# Nanobody swaps against a bacterial carrier domain-containing protein

Target, a carrier domain-containing protein: MNLRETTLAAIAKVSKVDVVGIRPDMDLVADLGFDSAKALELLVELEEALGIEISDEQAARLNSVGDILAIVDGM

Starting nanobody, numbered sequentially along the chain: EVQLVESGGGLVQPGGSLRLSCAASGRTSDLNIMAWYRQAPGKGRELVAGISRGGITLYADSVKGRFTISRDNAKNTLYLQMNSLRPEDTAVYYCVAKRLISSDRLYGVPEFEDYWGQGTLVTVSS

The predicted pose of the binder on its target:
Amino acid sequence: MNLRETTLAAIAKVSKVDVVGIRPDMDLVADLGFDSAKALELLVELEEALGIEISDEQAARLNSVGDILAIVDGM
Amino acid sequence: EVQLVESGGGLVQPGGSLRLSCAASGRTSDLNIMAWYRQAPGKGRELVAGISRGGITLYADSVKGRFTISRDNAKNTLYLQMNSLRPEDTAVYYCVAKRLISSDRLYGVPEFEDYWGQGTLVTVSS
């Protein structure tokens, strides 16, 4: 179980999209249907699943799946 | 096992301010999210503002710059400061708490358990 797989699983769960259909270039709002409630739930789930703290600054820059993966990759 | 009680609603003129409070009791130490939702007459419930346990805040576009969510962890109380109120803000406001249900399984990402208060009415009218 690696951090990237955990991250994709969380995105899939919140967006209700099969994890195999999720690509890094997908926009969270336009492609995956995120709103503020889903975004907040995802961020909390990632902090708990990955054992990290996500800053307000990091959260503000998240527009795509790739942006979220970059947080994990930079660990 | 979580009880939420809202207060602070009322009648206010356009441009006015109100501060909503939500007192949480019961098993509150592991709540991951607290939020305010509202339901205007004839509409569905919508998120107004949310705050995570770690302090991340999110706001609906319609209230950004006018409303401020905050939490007092010592009192287990959630607040919503509402300024520059408009008639469109008229709604029943609900306090909501969410607990992440943990799972050890990689593919069984836990869901949130939701707790709702009874609501407090805010009326913005001349």
């Amino acid at each position: 179980m690696n951090l990237r797989e955990t991250t994709l699983a969380a995105i899939a769960k919140v967006s209700k999209v099969d994890v195999v259909g999720i690509r890094p270039d997908m926009d969270l709002v336009a492609d995956l249907g995120f709103d503020s409630a889903k975004a907040l739930e995802l961020l909390v789930e990632l902090e708990e699943a990955l054992g990290i703290e996500i800053s307000d600054e990091q959260a503000a820059r998240l527009n795509s799946v790739g942006d979220i993966l970059a947080i994990v990759d930079g660990m | 096992e979580v009880q939420l009680v809202e207060s602070g609603g009322g009648l206010v003129q356009p441009g006015g301010s109100l501060r909503l409070s939500c007192a949480a009791s019961g098993r509150t130490s592991d709540l991951n999210i607290m939020a305010w939702y509202r339901q205007a007459p004839g509409k569905g419930r919508e998120l107004v503002a949310g705050i995570s346990r770690g302090g991340i805040t999110l706001y609906a576009d319609s209230v950004k710059g006018r409303f401020t969510i905050s939490r007092d962890n010592a009192k287990n109380t959630l607040y919503l400061q509402m300024n520059s109120l408009r008639p469109e803000d008229t709604a029943v406001y609900y306090c909501v708490a969410k607990r992440l249900i943990s799972s050890d399984r990689l593919y069984g990402v836990p869901e949130f358990e939701d707790y709702w208060g009874q609501g407090t009415l805010v009326t913005v009218s001349s």

Every structure and every effect on binding described here comes from computation, not experiment.

## The binder's CDR2 and CDR3 loops

Q: With the starting nanobody as the reference, what's the binding verdict on histidine in place of its Tyr59 and tyrosine in place of its Asp104?

A: Unfavorable: weaker predicted binding. Binder Tyr59 only grazes target Ser36, and binder Asp104 has no lasting contact. The mutant cannot be placed reliably on the target, and these sparse contacts do not explain why.

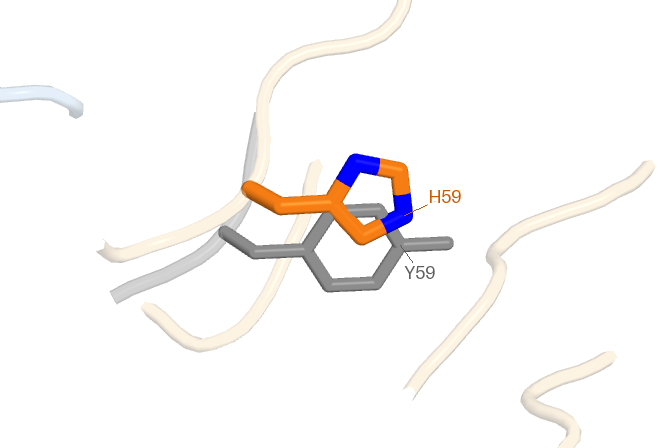
Histidine in place of binder Tyr59, old side chain gray and new orange, with no target residue (blue in other close-ups) near enough to draw. Throughout, dashed lines are the polar contacts of just the one model drawn; the text counts only contacts that most of the models share.

Q: What consequence do tryptophan in place of binder Asp104 and glutamine in place of Phe112 have for binding?

A: Predicted binding becomes weaker. The binder's Phe112 ring rests against target Glu41 and Val44. Polar glutamine may cover that surface poorly, but the mutant's pose is uncertain and the tryptophan could also contribute.

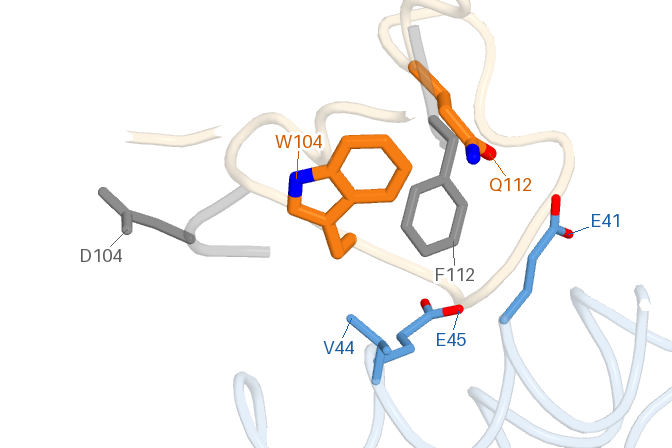
Tryptophan in place of binder Asp104 and glutamine in place of Phe112, overlaid on the reference pose with target Glu41, Val44 and Glu45.

Q: Could valine in place of binder Ile56 and aspartate in place of Glu111 weaken the interaction?

A: Yes, they are predicted to weaken it. Binder Ile56 nestles against target Leu43 and Ile54, while binder Glu111 brushes target Lys13. Both swaps shorten a side chain while keeping its character, but without a dependable pose, the cost of each is unclear.

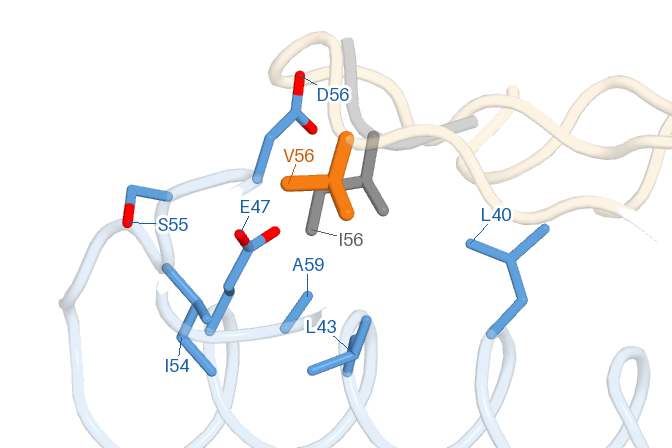
Valine in place of binder Ile56, with target residues including Leu40, Leu43 and Ile54.

Q: Would you expect alanine in place of binder Leu58 and lysine in place of Leu100 to help engage the target?

A: No, they are expected to hinder engagement. Binder Leu58 lies against target Ser36, Ala39 and Leu40, and binder Leu100 against target Glu48. Lysine could in principle pair with that glutamate, but no trustworthy pose supports this, and neither swap can be blamed alone.

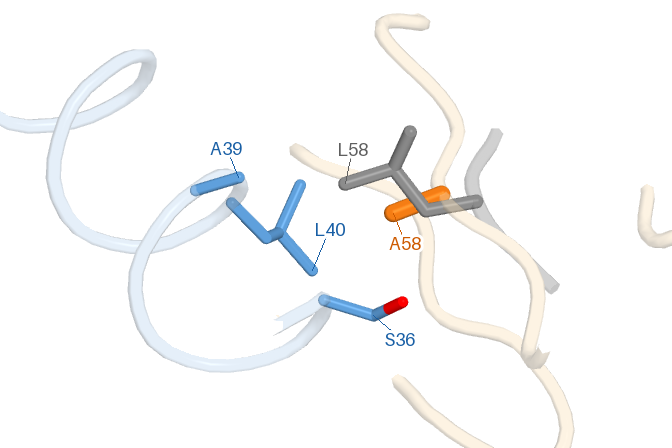
Alanine in place of binder Leu58, with target Ser36, Ala39 and Leu40.

Q: Is the mutant with proline in place of binder Leu106 and arginine in place of Val109 worse at binding than the reference?

A: Yes, it is computed to be worse. Binder Leu106 has no stable contact, while Val109 leans on target Lys13. The new pose is unresolved; arginine may repel that lysine, or proline may distort CDR3.

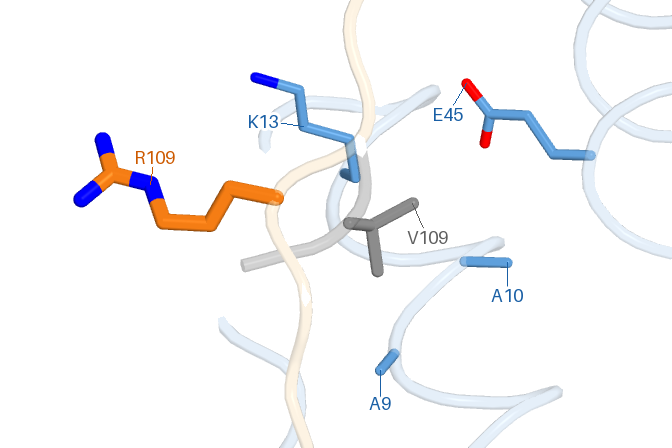
Arginine in place of binder Val109, with target Ala9, Ala10, Lys13 and Glu45.

## CDR1 and the neighboring loops

Q: True or false: a binder with leucine in place of Asn32 and arginine in place of Phe112 would outperform the reference.

A: False, it is predicted to underperform. Both original residues touch target Val44, and the phenylalanine also meets target Glu41. Arginine might suit the glutamate yet fit poorly over the nonpolar valine, though no reliable pose tests that idea.

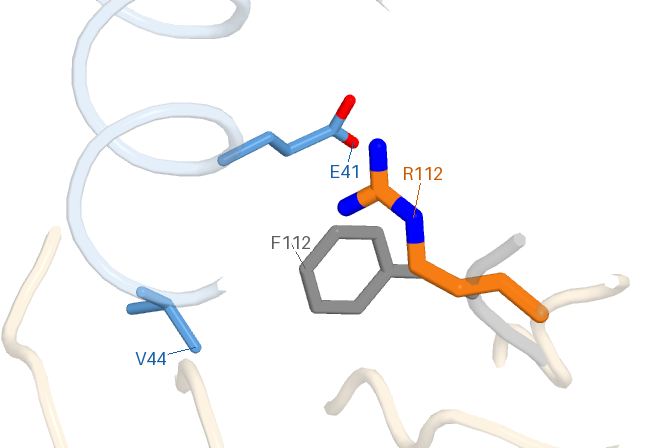
Arginine in place of binder Phe112, overlaid on the reference pose with target Glu41 and Val44.

Q: What's the binding verdict on tyrosine in place of binder Ile33 and lysine in place of Thr57?

A: Unfavorable: modelled binding weakens. Binder Ile33 fits against target Leu40, Glu41 and Val44 on one helix, whereas binder Thr57 only skims target Asp56. A tyrosine ring may crowd that helix, although the mutant's placement is uncertain.

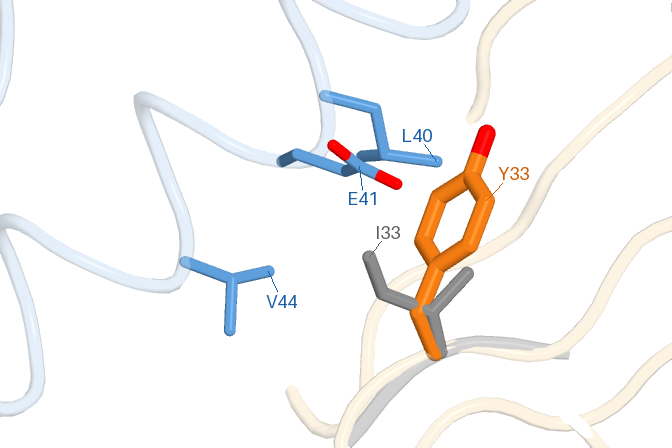
Tyrosine in place of binder Ile33, overlaid on the reference pose with target Leu40, Glu41 and Val44.

Q: What happens to binding with aspartate in place of binder Ser52 and histidine in place of Tyr59?

A: It is predicted to weaken. Binder Ser52 lightly touches target Leu40 and Val44, as binder Tyr59 does target Ser36. No firm pose emerges. A charge beside nonpolar residues may be costly, but this histidine also appeared in an earlier unfavorable mutant.

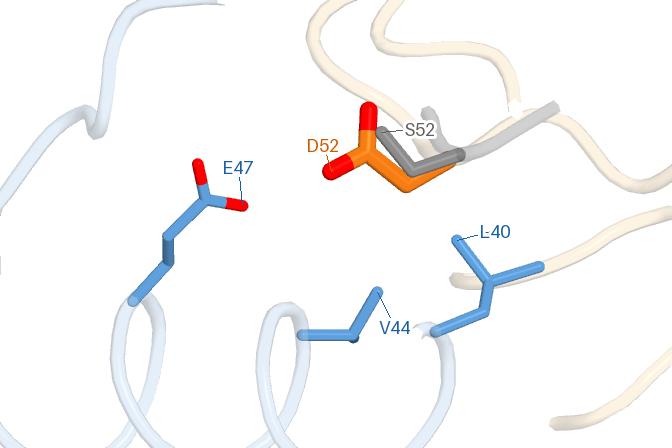
Aspartate in place of binder Ser52, with target Leu40, Val44 and Glu47.

Q: Could asparagine in place of binder Ile33 and arginine in place of Leu58 weaken the interaction?

A: Yes, weakening is the predicted result. Both original side chains press against target Leu40 and its neighbors. Polar and charged replacements plausibly suit this largely nonpolar patch less well, though their contacts cannot be assigned.

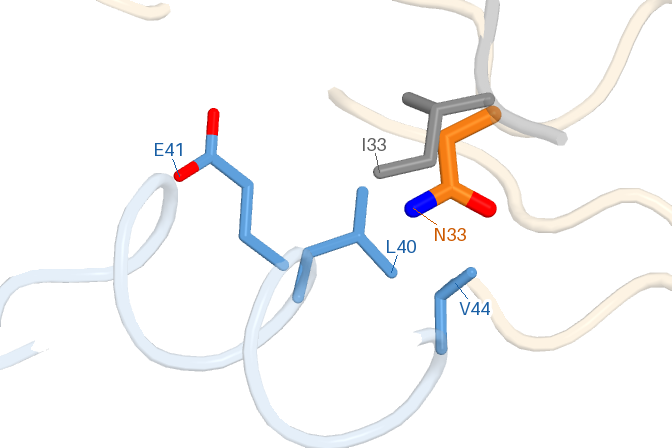
Asparagine in place of binder Ile33, overlaid on the reference pose with target Leu40, Glu41 and Val44.

Q: Would you expect asparagine in place of binder Ile33 to help when paired with arginine in place of Val109?

A: No, the pair is predicted to hinder engagement. The swaps replace hydrocarbon that met target Leu40, Glu41, Val44 and Lys13, and leave no convincing pose. Each has appeared in another unfavorable pair, so both are suspect.

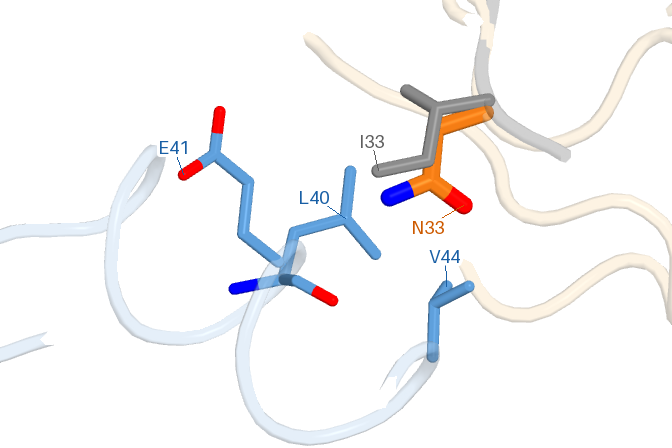
Asparagine in place of binder Ile33, with this mutant laid onto the reference pose beside target Leu40, Glu41 and Val44.

## Along the target's acidic helix

Q: Is the mutant with threonine in place of binder Gly54 and isoleucine in place of Thr57 worse at binding than the reference?

A: No, it is predicted to be better, and becomes the reference. Binder Gly54 had no persistent contact, but threonine hydrogen-bonds to target Glu47 and rests against Glu47 and Glu53. Binder Ile57 still only grazes target Asp56, while binder Ile56 gains contact with target Leu40. A hydroxyl suits a glutamate partner, making threonine the likelier contributor, though the swaps are not separated.

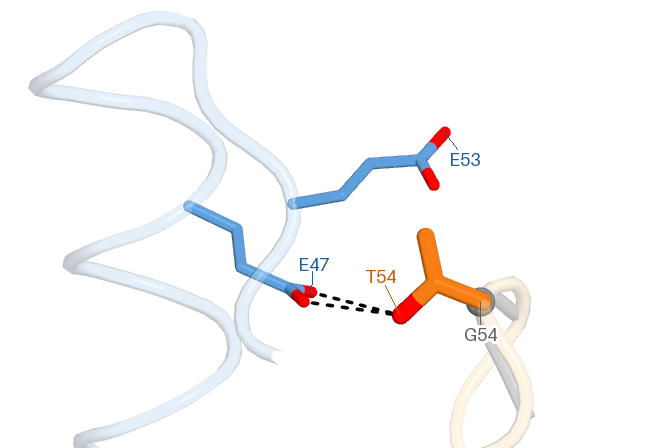
Threonine in place of binder Gly54, with target Glu47 and Glu53.

Q: True or false: a binder with valine in place of Lys98 and tyrosine in place of Phe112 would outperform this reference.

A: False, its predicted binding is far weaker. Binder Lys98 forms a salt bridge with target Glu41, and binder Phe112 covers target Glu41, Val44 and Glu45. The mutant has no dependable pose. Valine cannot keep the salt bridge, a plausible cost, and tyrosine may add to it.

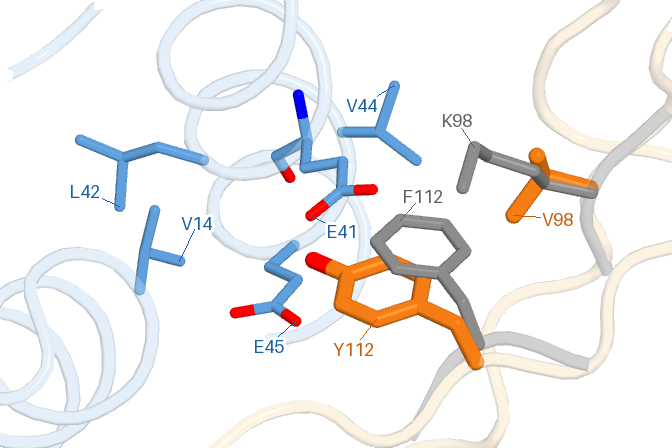
Valine in place of binder Lys98 and tyrosine in place of Phe112, overlaid on the reference pose near target Glu41, Val44 and Glu45.

Q: What's the binding verdict on arginine in place of binder Ile51 and phenylalanine in place of Pro110?

A: Favorable: stronger predicted binding, so both swaps join the reference. Binder position 51 only brushes target Leu40 either way. Binder Phe110 keeps proline's backbone hydrogen bond to target Lys13 and contact with Glu45, and extends to target Glu48 and Ala49. That wider coverage may outweigh the contact lost between binder Val109 and target Lys13.

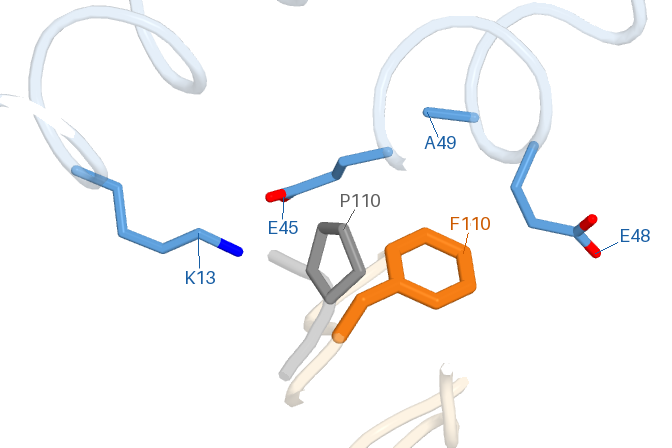
Phenylalanine in place of binder Pro110, with target Lys13, Glu45, Glu48 and Ala49.

Q: What consequence do glutamate in place of binder Asn32 and arginine in place of Ile33 have?

A: Modelled binding becomes much weaker. Both original residues meet target Val44, with the isoleucine also against target Leu40 and Glu41. The mutant cannot be positioned confidently; burying long, charged side chains against leucine and valine is a likely penalty.

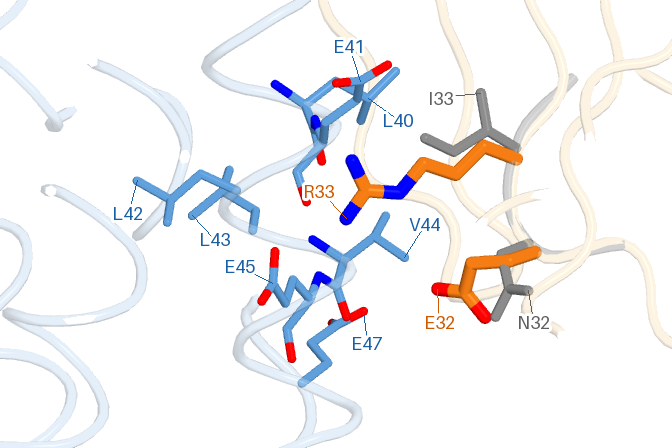
Glutamate in place of binder Asn32 and arginine in place of Ile33, overlaid on the reference pose near target Leu40, Glu41 and Val44.

Q: Could leucine in place of binder Thr28 and tyrosine in place of Phe112 weaken the interaction?

A: Yes, they are expected to weaken it. Binder position 28 makes no lasting contact either way. Binder Tyr112 hydrogen-bonds to target Glu45 and the Glu41 backbone and lies against both residues, but loses phenylalanine's contact with target Val44. The new bonds may not repay that loss and the cost of stripping water from polar groups.

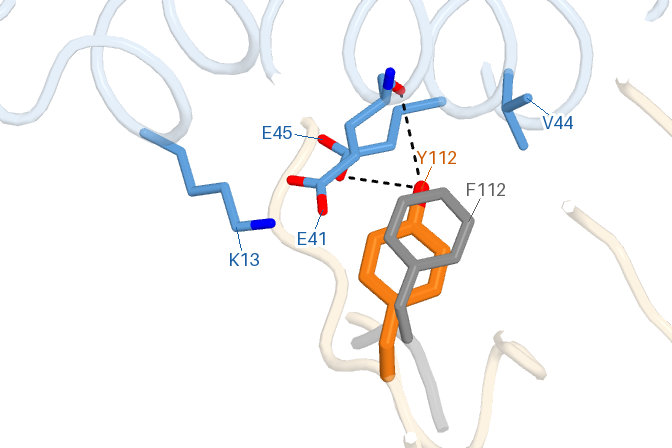
Tyrosine in place of binder Phe112, with target Lys13, Glu41, Val44 and Glu45.

## Binder position 110 and the target's nonpolar patch

Q: Would you expect alanine in place of binder Leu58 and tyrosine in place of Phe110 to help engage the target?

A: Yes, they are predicted to help, and this mutant becomes the reference. Binder Ala58 keeps contact with target Leu40 but gives up Ala39. Binder Tyr110 retains the backbone hydrogen bond to target Lys13 and the packing against Glu45, Glu48 and Ala49. These contacts do not explain the gain. The same alanine appeared in an unfavorable pair earlier, so context seems to matter.

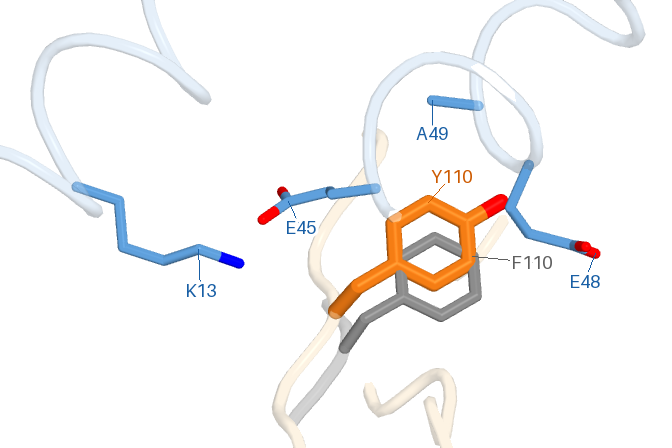
Tyrosine in place of binder Phe110, with target Lys13, Glu45, Glu48 and Ala49.

Q: Is the mutant with valine in place of both binder Asn32 and Tyr110 worse at binding than the reference?

A: No, predicted binding is comparable, and the reference stays. Binder Val32 still meets target Val44, and binder Val110 keeps tyrosine's contacts except target Glu45. At target Glu41, binder Lys98 trades its salt bridge for packing and binder Phe112 loses contact. In possible compensation, binder Arg53 gains a salt bridge with target Glu48, whose backbone accepts a hydrogen bond from binder Arg105.

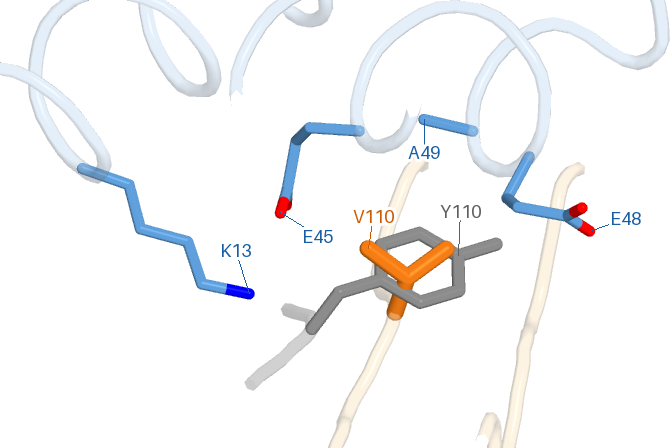
Valine in place of binder Tyr110, with target Lys13, Glu45, Glu48 and Ala49.

Q: True or false: a binder with valine in place of Ile56 and arginine in place of Tyr110 would outperform the reference.

A: False, they are predicted to roughly tie, so neither swap is kept. Binder Val56 touches target Leu40 but no longer Leu43. Binder Arg110 exchanges tyrosine's contacts for a backbone hydrogen bond to target Glu45 and a salt bridge with Glu48. Binder Arg53 also pairs with target Glu48, and binder Val109 settles against target Ala9 and Ala10. Gains and losses appear to cancel.

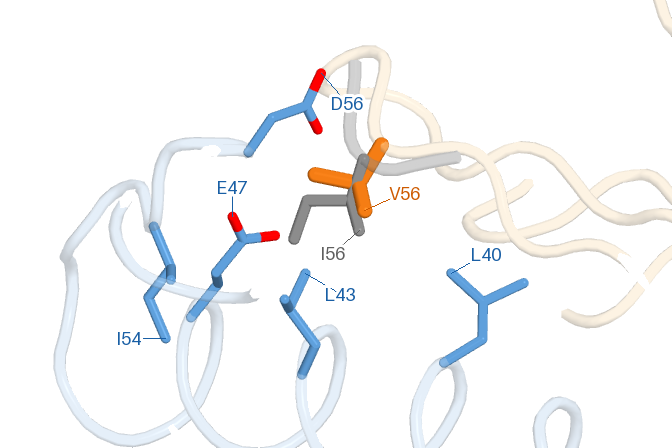
Valine in place of binder Ile56, with target residues including Leu40, Leu43 and Ile54.

## The whole interface

The best design carries Arg51, Thr54, Ile57, Ala58 and Tyr110. Its interface is modelled with confidence, and its predicted binding is far better than the starting nanobody's.

Its sequence: EVQLVESGGGLVQPGGSLRLSCAASGRTSDLNIMAWYRQAPGKGRELVAGRSRTGIIAYADSVKGRFTISRDNAKNTLYLQMNSLRPEDTAVYYCVAKRLISSDRLYGVYEFEDYWGQGTLVTVSS

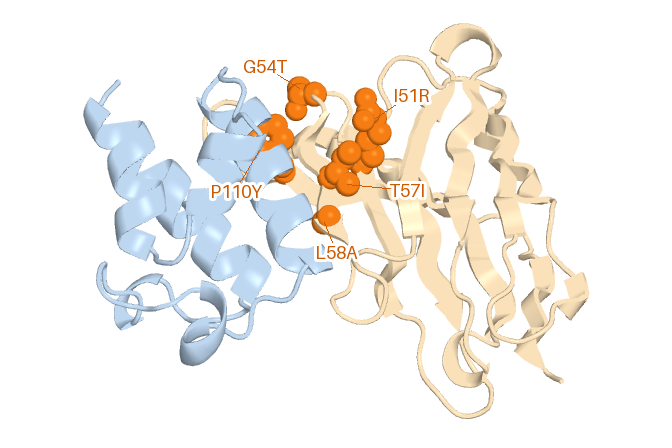
The final complex, target pale blue and binder pale orange, with side chains that differ from the start as orange spheres.

The predictions favor nonpolar cover over target Leu40, Leu43 and Val44, supplied by binder Ile33, Ile56 and Phe112, with a small alanine sufficient at binder position 58. Binder Asn32 also meets target Val44, binder Leu47 rests on target Ser36 and Ala37, and binder Leu100 on target Glu48.

Around that patch, they favor partners for the target's glutamates: positively charged binder Lys98 for target Glu41, and the hydroxyl-bearing binder Thr54 for target Glu47. An aromatic ring at binder position 110 spans target Glu45, Glu48 and Ala49, although mutants carrying valine or arginine there do comparably well. The backbones of binder Tyr59 and Tyr110 hydrogen-bond to target Ser36 and Lys13, respectively.

The predictions disfavor mutants that make binder position 33 polar, charged or bulky, replace Lys98 with valine, put histidine at 59 or arginine at 109, or exchange Phe112 for glutamine, arginine or even tyrosine. Because every swap came in a pair, each single-position preference remains an inference.